The target is the DUSAM domain-containing protein from Corallococcus sicarius.

Target sequence: MAEDVDWEEVRRLAARVEAGEALTLTSDVRELLLRAARQVAIPDADALVAVNDVATATTLLREARARIREGSIRLSRTRLRADDLARNGDVAGARKLLEDLLAVEEIPLYRELAEIELEGLD

Starting binder: RRRRRRRRIRRRIRRLARIIFNLIDLLNDIIDDGDDEFDEEEAAKIIKSIIAMIIKALKKFVKAVEELKKQ

Predicted starting complex, target first:
């Protein structure tokens, strides 16, 4: 039921904070932040502490946003390099790049996308 | 057996739908902030990469829906 969060909700909340709106820690906002933190591999223990104070909750929100953006760039760059290798006939090199990403990637959505890319190399 | 298989397929469909929605939001994010983080050429490549990933996820979504209809 509360397994996934819409990343748009996280982005829009962050945009309001960056426009100068103070973060209001309603129960809905705390739950959104906790779900977002799980989706970007922030430990539950850290997130549970952070959502009790406006300053640390704001830092948590910014960290979740940073992990989402950085992960998309990391995955896209890896994918582009793998595609280039495969086009040049080096399928084994392409596979290794995606496998190396999977060895360190903790964000579930990016892991699943990398696995889909690997399936496409067969 | 049939009911458990259909529940698994429906869960897969919902997960794929969530992935697609989040990928679309990533596109909006990159388009809105692209000039701030990387040059236009790299942003275009990343946008195309995300679009390709959306297309692959949609293909898997369609296959899962077709499989559910056979049950």
């Amino acid at each position: 039921m509360a397994e996934d969060v819409d990343w748009e909700e996280v982005r829009r909340l962050a945009a309001r904070v960056e426009a100068g709106e103070a973060l209001t820690l309603t129960s809905d906002v705390r739950e959104l932040l906790l779900r977002a933190a799980r989706q970007v591999a922030i430990p539950d223990a850290d997130a549970l502490v952070a959502v009790n104070d406006v300053a640390t909750a704001t830092t948590l929100l910014r960290e979740a946003r940073a992990r989402i953006r950085e992960g998309s760039i990391r995955l896209s760059r890896t994918r582009l390099r793998a595609d280039d290798l495969a086009r040049n006939g080096d399928v084994a090199g392409a596979r290794k790049l995606l496998e190396d990403l999977l060895a360190v990637e903790e964000i579930p959505l990016y892991r699943e996308l990398a696995e889909i890319e690997l399936e496409g190399l067969d | 057996r049939r009911r458990r298989r259909r529940r698994r397929i429906r869960r897969r469909i919902r997960r794929l739908a969530r992935i697609i929605f989040n990928l679309i939001d990533l596109l909006n994010d990159i388009i809105d902030d692209g000039d701030d983080e990387f040059d236009e050429e790299e942003a275009a490549k990343i946008i195309k990469s995300i679009i390709a990933m959306i297309i692959k996820a949609l293909k898997k979504f369609v296959k899962a829906v077709e499989e559910l209809k056979k049950q």

All structures here are models, and each verdict on whether binding rises, falls or holds comes from computation, not measurement.

## Round 1

Q: The starting binder is our reference. Its Leu23 rests on the target's Leu113, and Leu26 on the target's Trp7, Ser72 and Tyr110, while Lys45 and Ile50 hardly reach the target. What does Leu23Lys/Leu26Val/Lys45Phe/Ile50Leu do?

A: Computed binding goes down sharply, so the reference stays. No reliable complex emerges. A charge beside a target leucine and a shorter side chain at 26 may both spoil hydrophobic packing.

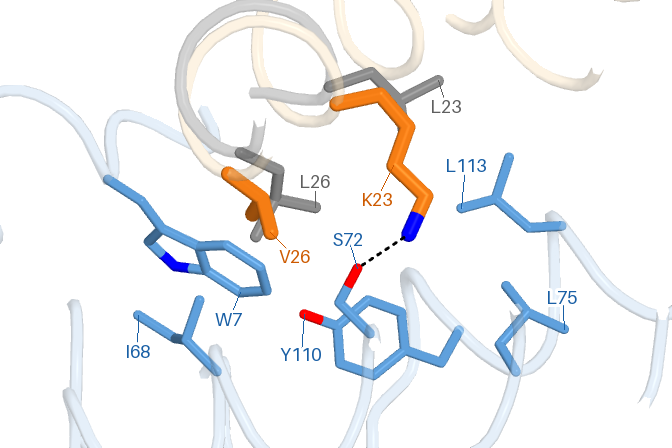
Leu26Val and Leu23Lys near target Trp7, Tyr110 and Leu113, with old side chains gray, new ones orange and target residues blue. Here and below, any dashes link polar atoms that lie close in one sampled model; only those that persist from model to model count as bonds in the text.

## Round 2

Q: What about Asn22Ile/Asp29Glu/Asp33Leu? Asn22 hydrogen-bonds to the backbone of target Trp7, Asp29 forms a salt bridge with target Arg65, and Asp33 has no consistent partner.

A: The set is predicted to be helpful and becomes the reference. The binder shifts: Ile22 meets target Leu109 and Leu113, Leu33 meets target Arg69 and Ile73, and Glu29 bridges target Arg11 as well as Arg65. Added hydrophobic contact and a longer acid could both contribute.

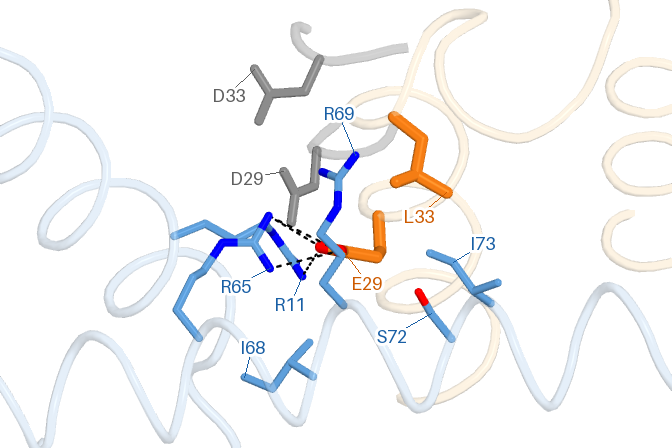
Asp29Glu and Asp33Leu with target Arg11, Arg65, Arg69 and Ile73.

## Round 3

Q: Ile19 touches target Ile116 and Phe21 target Val5; Glu29 pairs with target Arg11 and Arg65, and Glu37 with target Arg77. How does Ile19Phe/Phe21Ile/Glu29Tyr/Glu37Asp fare?

A: It is predicted to be very harmful and is discarded. Tyr29 lies against target Trp7, Ile21 loses its partner, and Asp37 moves its salt bridge to target Arg69. Removing the charge between two arginines is a plausible cause.

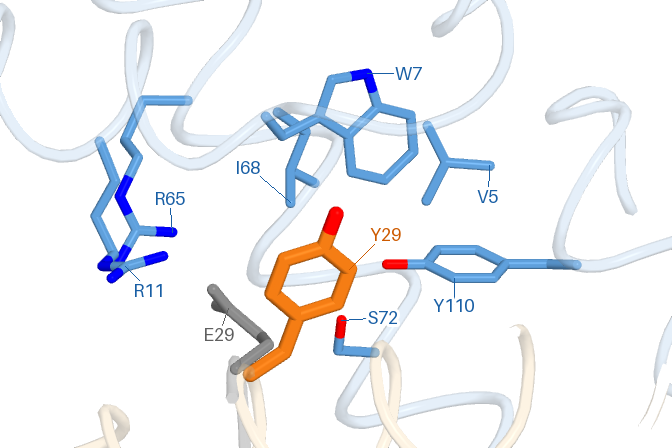
Glu29Tyr with target Trp7, Arg11 and Arg65.

## Round 4

Q: On the target, Arg18 pairs with Glu112, Asp25 with Arg11, and Glu29 with Arg11 and Arg65, while Phe38 covers Ile73, Ser76 and Arg77. What follows from Arg18Asn/Asp25Glu/Glu29Pro/Phe38Tyr?

A: Computed binding falls steeply, and the reference stands. The new residues at 18, 25 and 29 only graze the target, and Tyr38 keeps just target Ile73. Besides the lost salt bridges, proline probably disturbs the first helix.

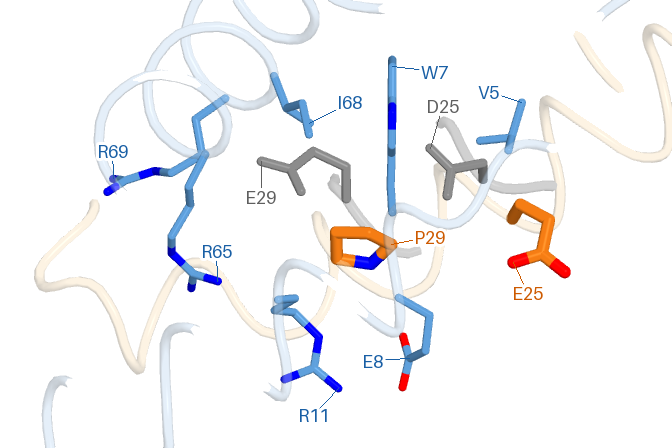
Glu29Pro and Asp25Glu with target Glu8, Arg11 and Arg65.

## Round 5

Q: Consider Arg18Trp/Leu23Ile/Asp25Val/Glu42Asp. Arg18 pairs with target Glu112, and Asp25 with target Arg11 while touching target Trp7. Leu23 and Glu42 rest on target Leu113 and Leu80, respectively. Which way does binding move?

A: Computed binding goes up, giving a new reference. Val25 nestles against target Val5, Trp7 and Leu109, Trp18 hydrogen-bonds to target Glu112, and Ile23 and Asp42 keep the same partners. That nonpolar patch likely suits valine better than an acid, though the mutations are not tested separately.

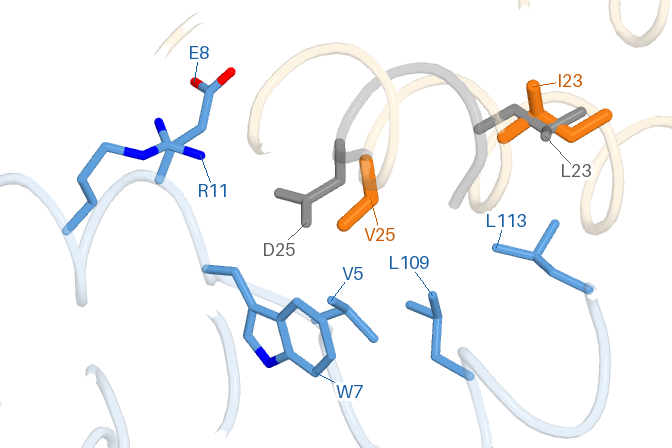
Asp25Val and Leu23Ile with target Val5, Trp7, Leu109 and Leu113.

## Round 6

Q: Asn28 hydrogen-bonds to target Glu8, Leu33 lies on target Arg69 and Ile73, Glu37 pairs with target Arg77, and Met53 is only lightly engaged. What happens with Asn28Glu/Leu33His/Glu37Trp/Met53Gln?

A: This combination is predicted to be harmful and is dropped. Glu28 gains target Arg11 but sits near the like-charged Glu8, His33 scarcely makes contact, and Trp37 trades a salt bridge for packing. Gln53's hydrogen bond to target Arg79 apparently cannot compensate.

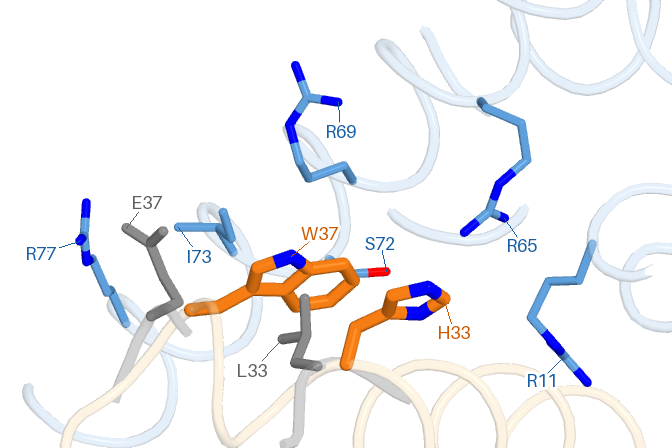
Glu37Trp and Leu33His with target Arg69, Ile73 and Arg77.

## Round 7

Q: How about Ile19Ala/Ile22Leu/Glu37Asp? Ile19 contacts target Ile116, Ile22 contacts target Leu109, Glu112 and Leu113, and Glu37 pairs with target Arg77.

A: Computed binding goes down, so nothing carries forward. Leu22 keeps the same neighbors, but Ala19 hardly reaches the target and Asp37 switches to target Arg69. The two shortened side chains are reasonable suspects.

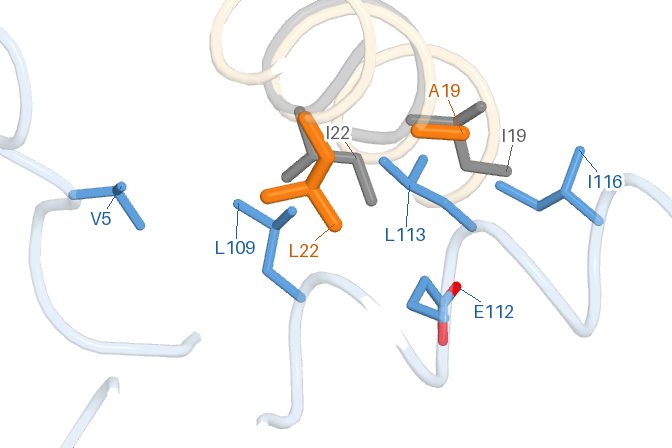
Ile22Leu and Ile19Ala with target Leu109, Leu113 and Ile116.

## Round 8

Q: Arg15 and Trp18 both engage target Glu112, Glu37 pairs with target Arg77, and Asp42 touches target Leu80. What is the effect of Arg15Val/Trp18Thr/Glu37Asp/Asp42Val?

A: The prediction is harmful, and we keep the reference. Val15 and Thr18 find no lasting partners, and Val42 only brushes target Leu80. Asp37 again turns to target Arg69, while the binder's Asp36 loses its bridge there, perhaps through competition.

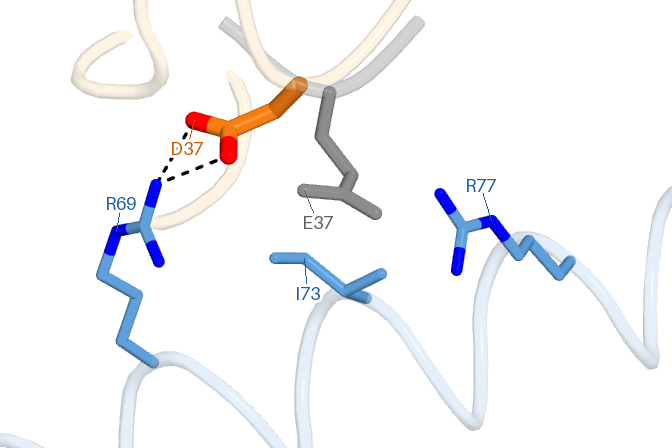
Glu37Asp with target Arg69, Ile73 and Arg77.

## Round 9

Q: Take Arg15Lys/Val25Ile/Glu29Phe/Phe38Tyr. On the target, Arg15 pairs with Glu112, Val25 sits by Trp7, Glu29 links Arg11 and Arg65, and Phe38 lies near Ile73. What should we expect?

A: Computed binding drops heavily, leaving the reference in place. The model cannot settle on a placement, so contacts offer no explanation. Chemically, Glu29Phe is the most drastic mutation, since it removes the charge facing the arginines.

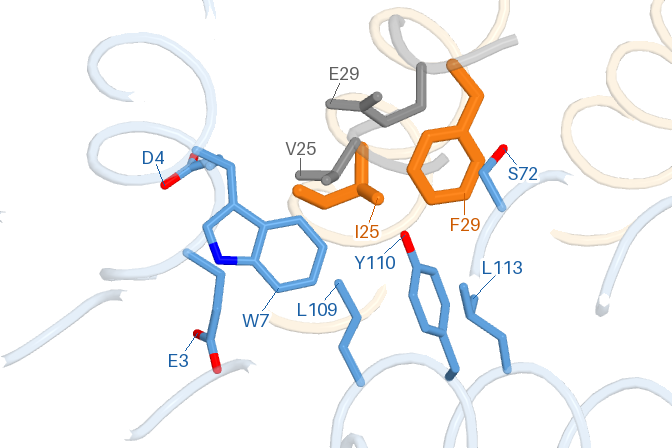
Glu29Phe and Val25Ile with target Trp7, Ser72 and Tyr110.

## Round 10

Q: Phe21 touches target Val5, Ile22 sits on target Leu109, Glu112 and Leu113, and Ile46 on target Ser76 and Leu80. How does Phe21Met/Ile22Tyr/Ile46Met compare?

A: It is predicted to be strongly harmful and is set aside. Tyr22 and Met46 keep the same partners, Met21 loosens, and the hydrogen bonds from the binder's Trp18 and Asn28 vanish. Tyrosine may be too bulky here, but the contacts do not fully explain so large a loss.

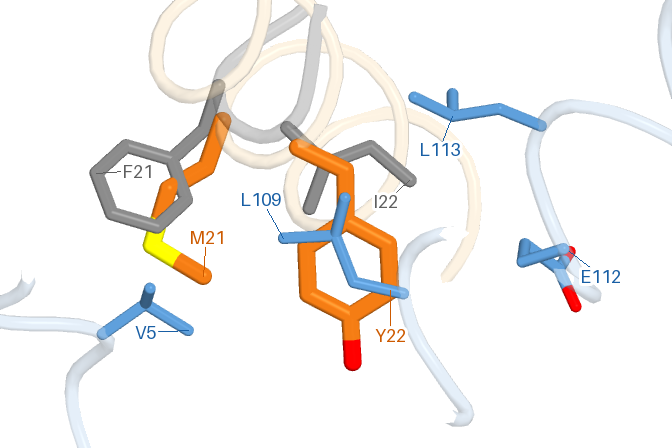
Ile22Tyr and Phe21Met with target Val5, Leu109 and Leu113.

## Round 11

Q: What does Arg15Leu/Ile23Met/Met53Ser bring? Arg15 pairs with target Glu112, Ile23 rests on target Leu113, and Met53 skims the target around Arg79 and Ile116.

A: These mutations are predicted to be harmless but offer no clear gain, so the reference remains. Leu15 loses the salt bridge, Met23 makes only faint contact, and Ser53 hydrogen-bonds to target Arg79. Either the lost contacts matter little or gains offset them.

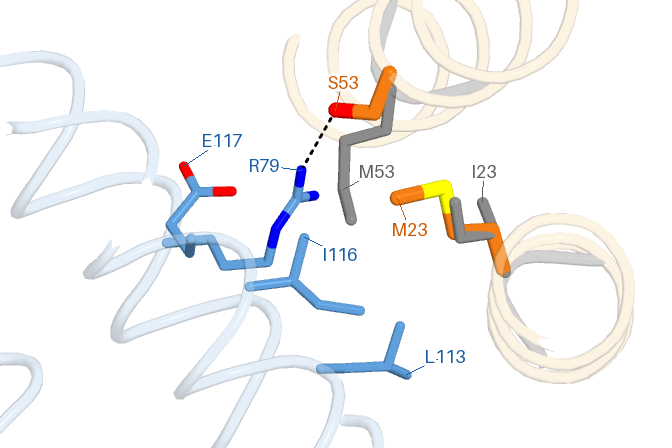
Met53Ser and Ile23Met with target Arg79, Leu113 and Ile116.

## Round 12

Q: Leu26 contacts target Ser72, Leu75 and Leu113, and Lys45 target Leu80. Glu29 pairs with target Arg11 and Arg65, and Glu37 with target Arg77. Where does Leu26Val/Glu29Asp/Glu37Met/Lys45Glu lead?

A: Computed binding goes far down, and the set is rejected. The binder moves, Val26 ends up on target Trp7, Asp29 bridges only target Arg65, and Met37 cannot form a salt bridge. Shortening both 26 and 29 probably unseats the helix.

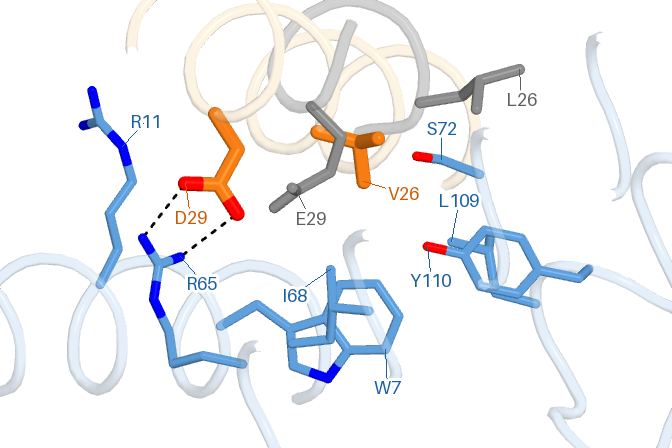
Glu29Asp and Leu26Val with target Trp7, Arg11, Arg65 and Ser72.

## Round 13

Q: Arg15 pairs with target Glu112, Phe38 covers target Ile73, Ser76 and Arg77, and Asp42 touches target Leu80. What comes of Arg15Leu/Phe38Leu/Asp42Glu?

A: Computed binding is about level, and the reference is retained. Leu15 and Leu38 make little contact, while Glu42 forms a salt bridge with target Arg77 that may balance the losses. Once more, Arg15 looks dispensable.

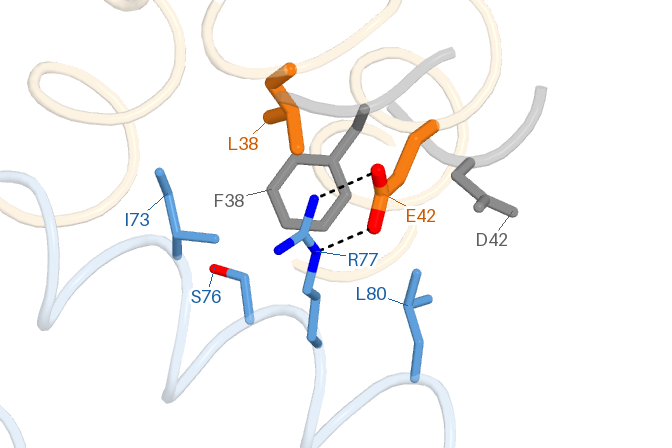
Phe38Leu and Asp42Glu with target Ile73, Arg77 and Leu80.

## Round 14

Q: Now try Ile23Leu/Glu29Asp/Leu33Phe. Ile23 rests on target Leu113, Glu29 links target Arg11 and Arg65, and Leu33 lies on target Arg69 and Ile73. What is the verdict?

A: It is predicted to be severely harmful and is not kept. Leu23 holds the same contact, but Asp29 leaves both arginines to hydrogen-bond with target Tyr110, and Phe33 moves toward target Arg65 and Ile68. This suggests that reach matters at 29 as well as charge.

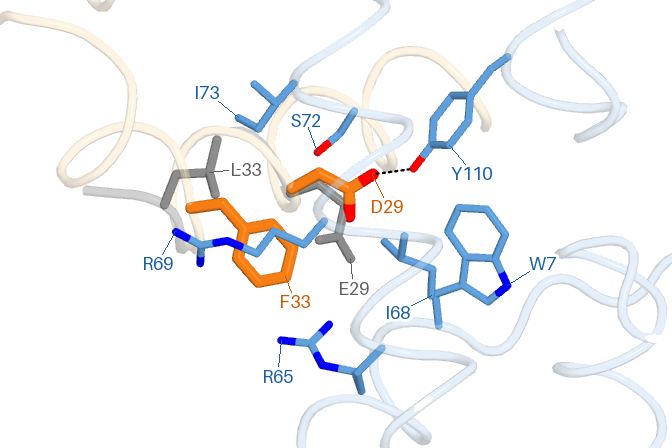
Glu29Asp and Leu33Phe with target Arg65, Ile68, Arg69 and Tyr110.

## Round 15

Q: Asn28 hydrogen-bonds to target Glu8, Glu37 engages target Ile73 and Arg77, and Met53 sits at the fringe of the interface. What does Asn28Glu/Glu37Met/Met53Ile change?

A: Computed binding declines, so the reference holds. Met37 keeps target Ile73 but loses the salt bridge, Glu28 pairs with target Arg11 close to Glu8, and Ile53 stays peripheral. The lost bridge and the repulsion between acids could each be responsible.

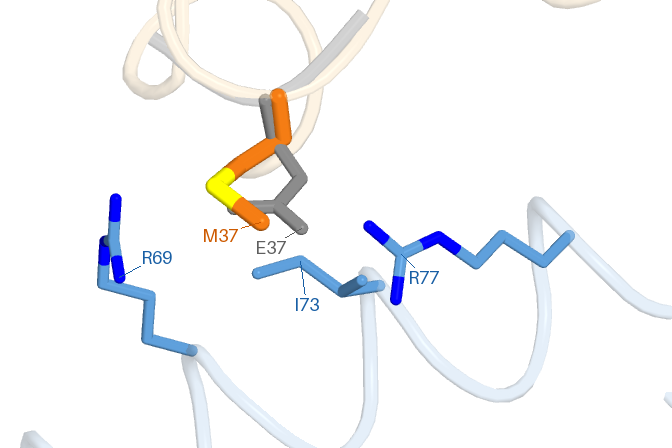
Glu37Met with target Arg69, Ile73 and Arg77.

## Round 16

Q: How does Leu26Asn/Leu33Ile/Glu37Gln/Met53Pro perform? Leu26 contacts target Ser72, Leu75 and Leu113, Leu33 contacts target Arg69 and Ile73, Glu37 pairs with target Arg77, and Met53 has only glancing contacts.

A: The set is predicted to be harmful and is left behind. Asn26 retains only target Leu113, Ile33 loosens, and Gln37 offers target Arg77 a hydrogen bond without a charge. Thinner packing likely contributes, and Pro53 may strain the second helix.

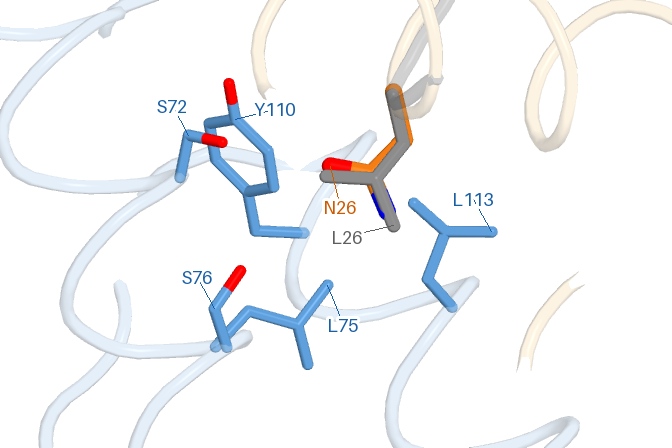
Leu26Asn with target Ser72, Leu75 and Leu113.

## Round 17

Q: Glu29 and Asp32 each pair with target Arg11 and Arg65, while Met53 lightly touches the target near Arg79. What results from Glu29Leu/Asp32Thr/Met53Leu?

A: Computed binding plunges, and the reference is unchanged. No dependable binding arrangement is found. Removing both acids presumably leaves the target's arginines without their partners.

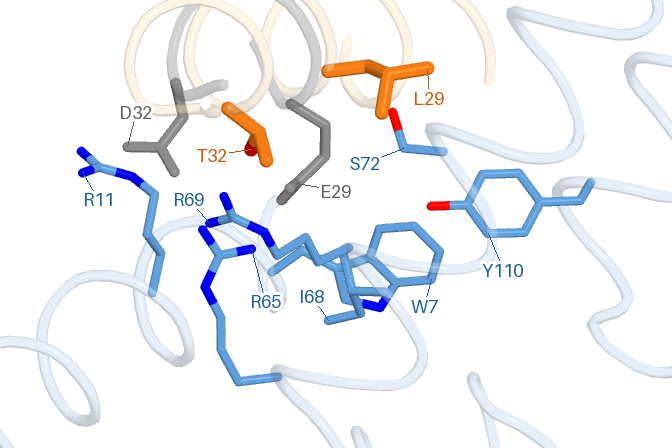
Glu29Leu and Asp32Thr with target Arg11, Arg65 and Arg69.

## What the predictions favor

The best design comes from round 5 and carries Arg18Trp/Asn22Ile/Leu23Ile/Asp25Val/Asp29Glu/Asp33Leu/Glu42Asp. It is predicted to bind far better than the starting binder, with a confidently modelled interface.

Final binder: RRRRRRRRIRRRIRRLAWIIFIIIVLLNEIIDLGDDEFDEEDAAKIIKSIIAMIIKALKKFVKAVEELKKQ

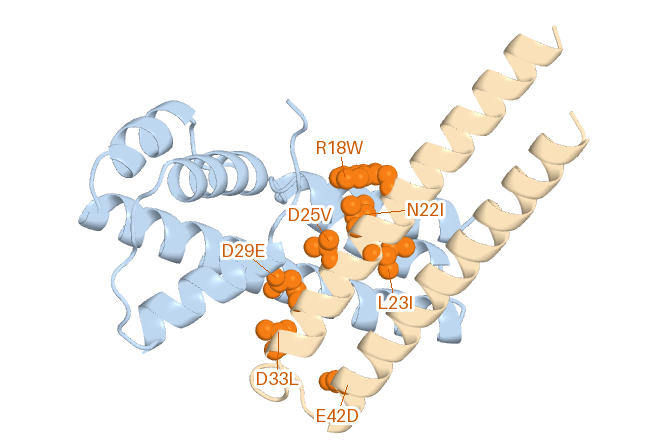
The final complex, with the target pale blue, the binder pale orange and side chains that differ from the start as orange spheres.

The predictions favor a first helix with an aliphatic face. Ile19, Ile22, Ile23, Val25 and Leu26 cover the target surface formed by Val5, Trp7, Leu75, Leu109, Leu113 and Ile116, and Leu33 extends the packing to target Ile73. On the second helix, Ile46 rests on target Leu80, and Ser49 hydrogen-bonds to target Arg79 and Asp83.

They also favor acids that reach the target's arginines: Glu29 and Asp32 for Arg11 and Arg65, Asp36 for Arg69, and Glu37 for Arg77. Every set that replaces Glu29 causes a large predicted loss, and every set that replaces Glu37 also loses ground, although neither is mutated alone. Binder positions 15, 23, 38, 42 and 53 tolerate some substitutions.

The models argue against shortening or neutralizing Glu29 or Glu37, and against a smaller or polar residue at 26. More tentatively, they disfavor an aromatic ring at 22 or 33, an acid at 28 beside target Glu8, and proline within either helix.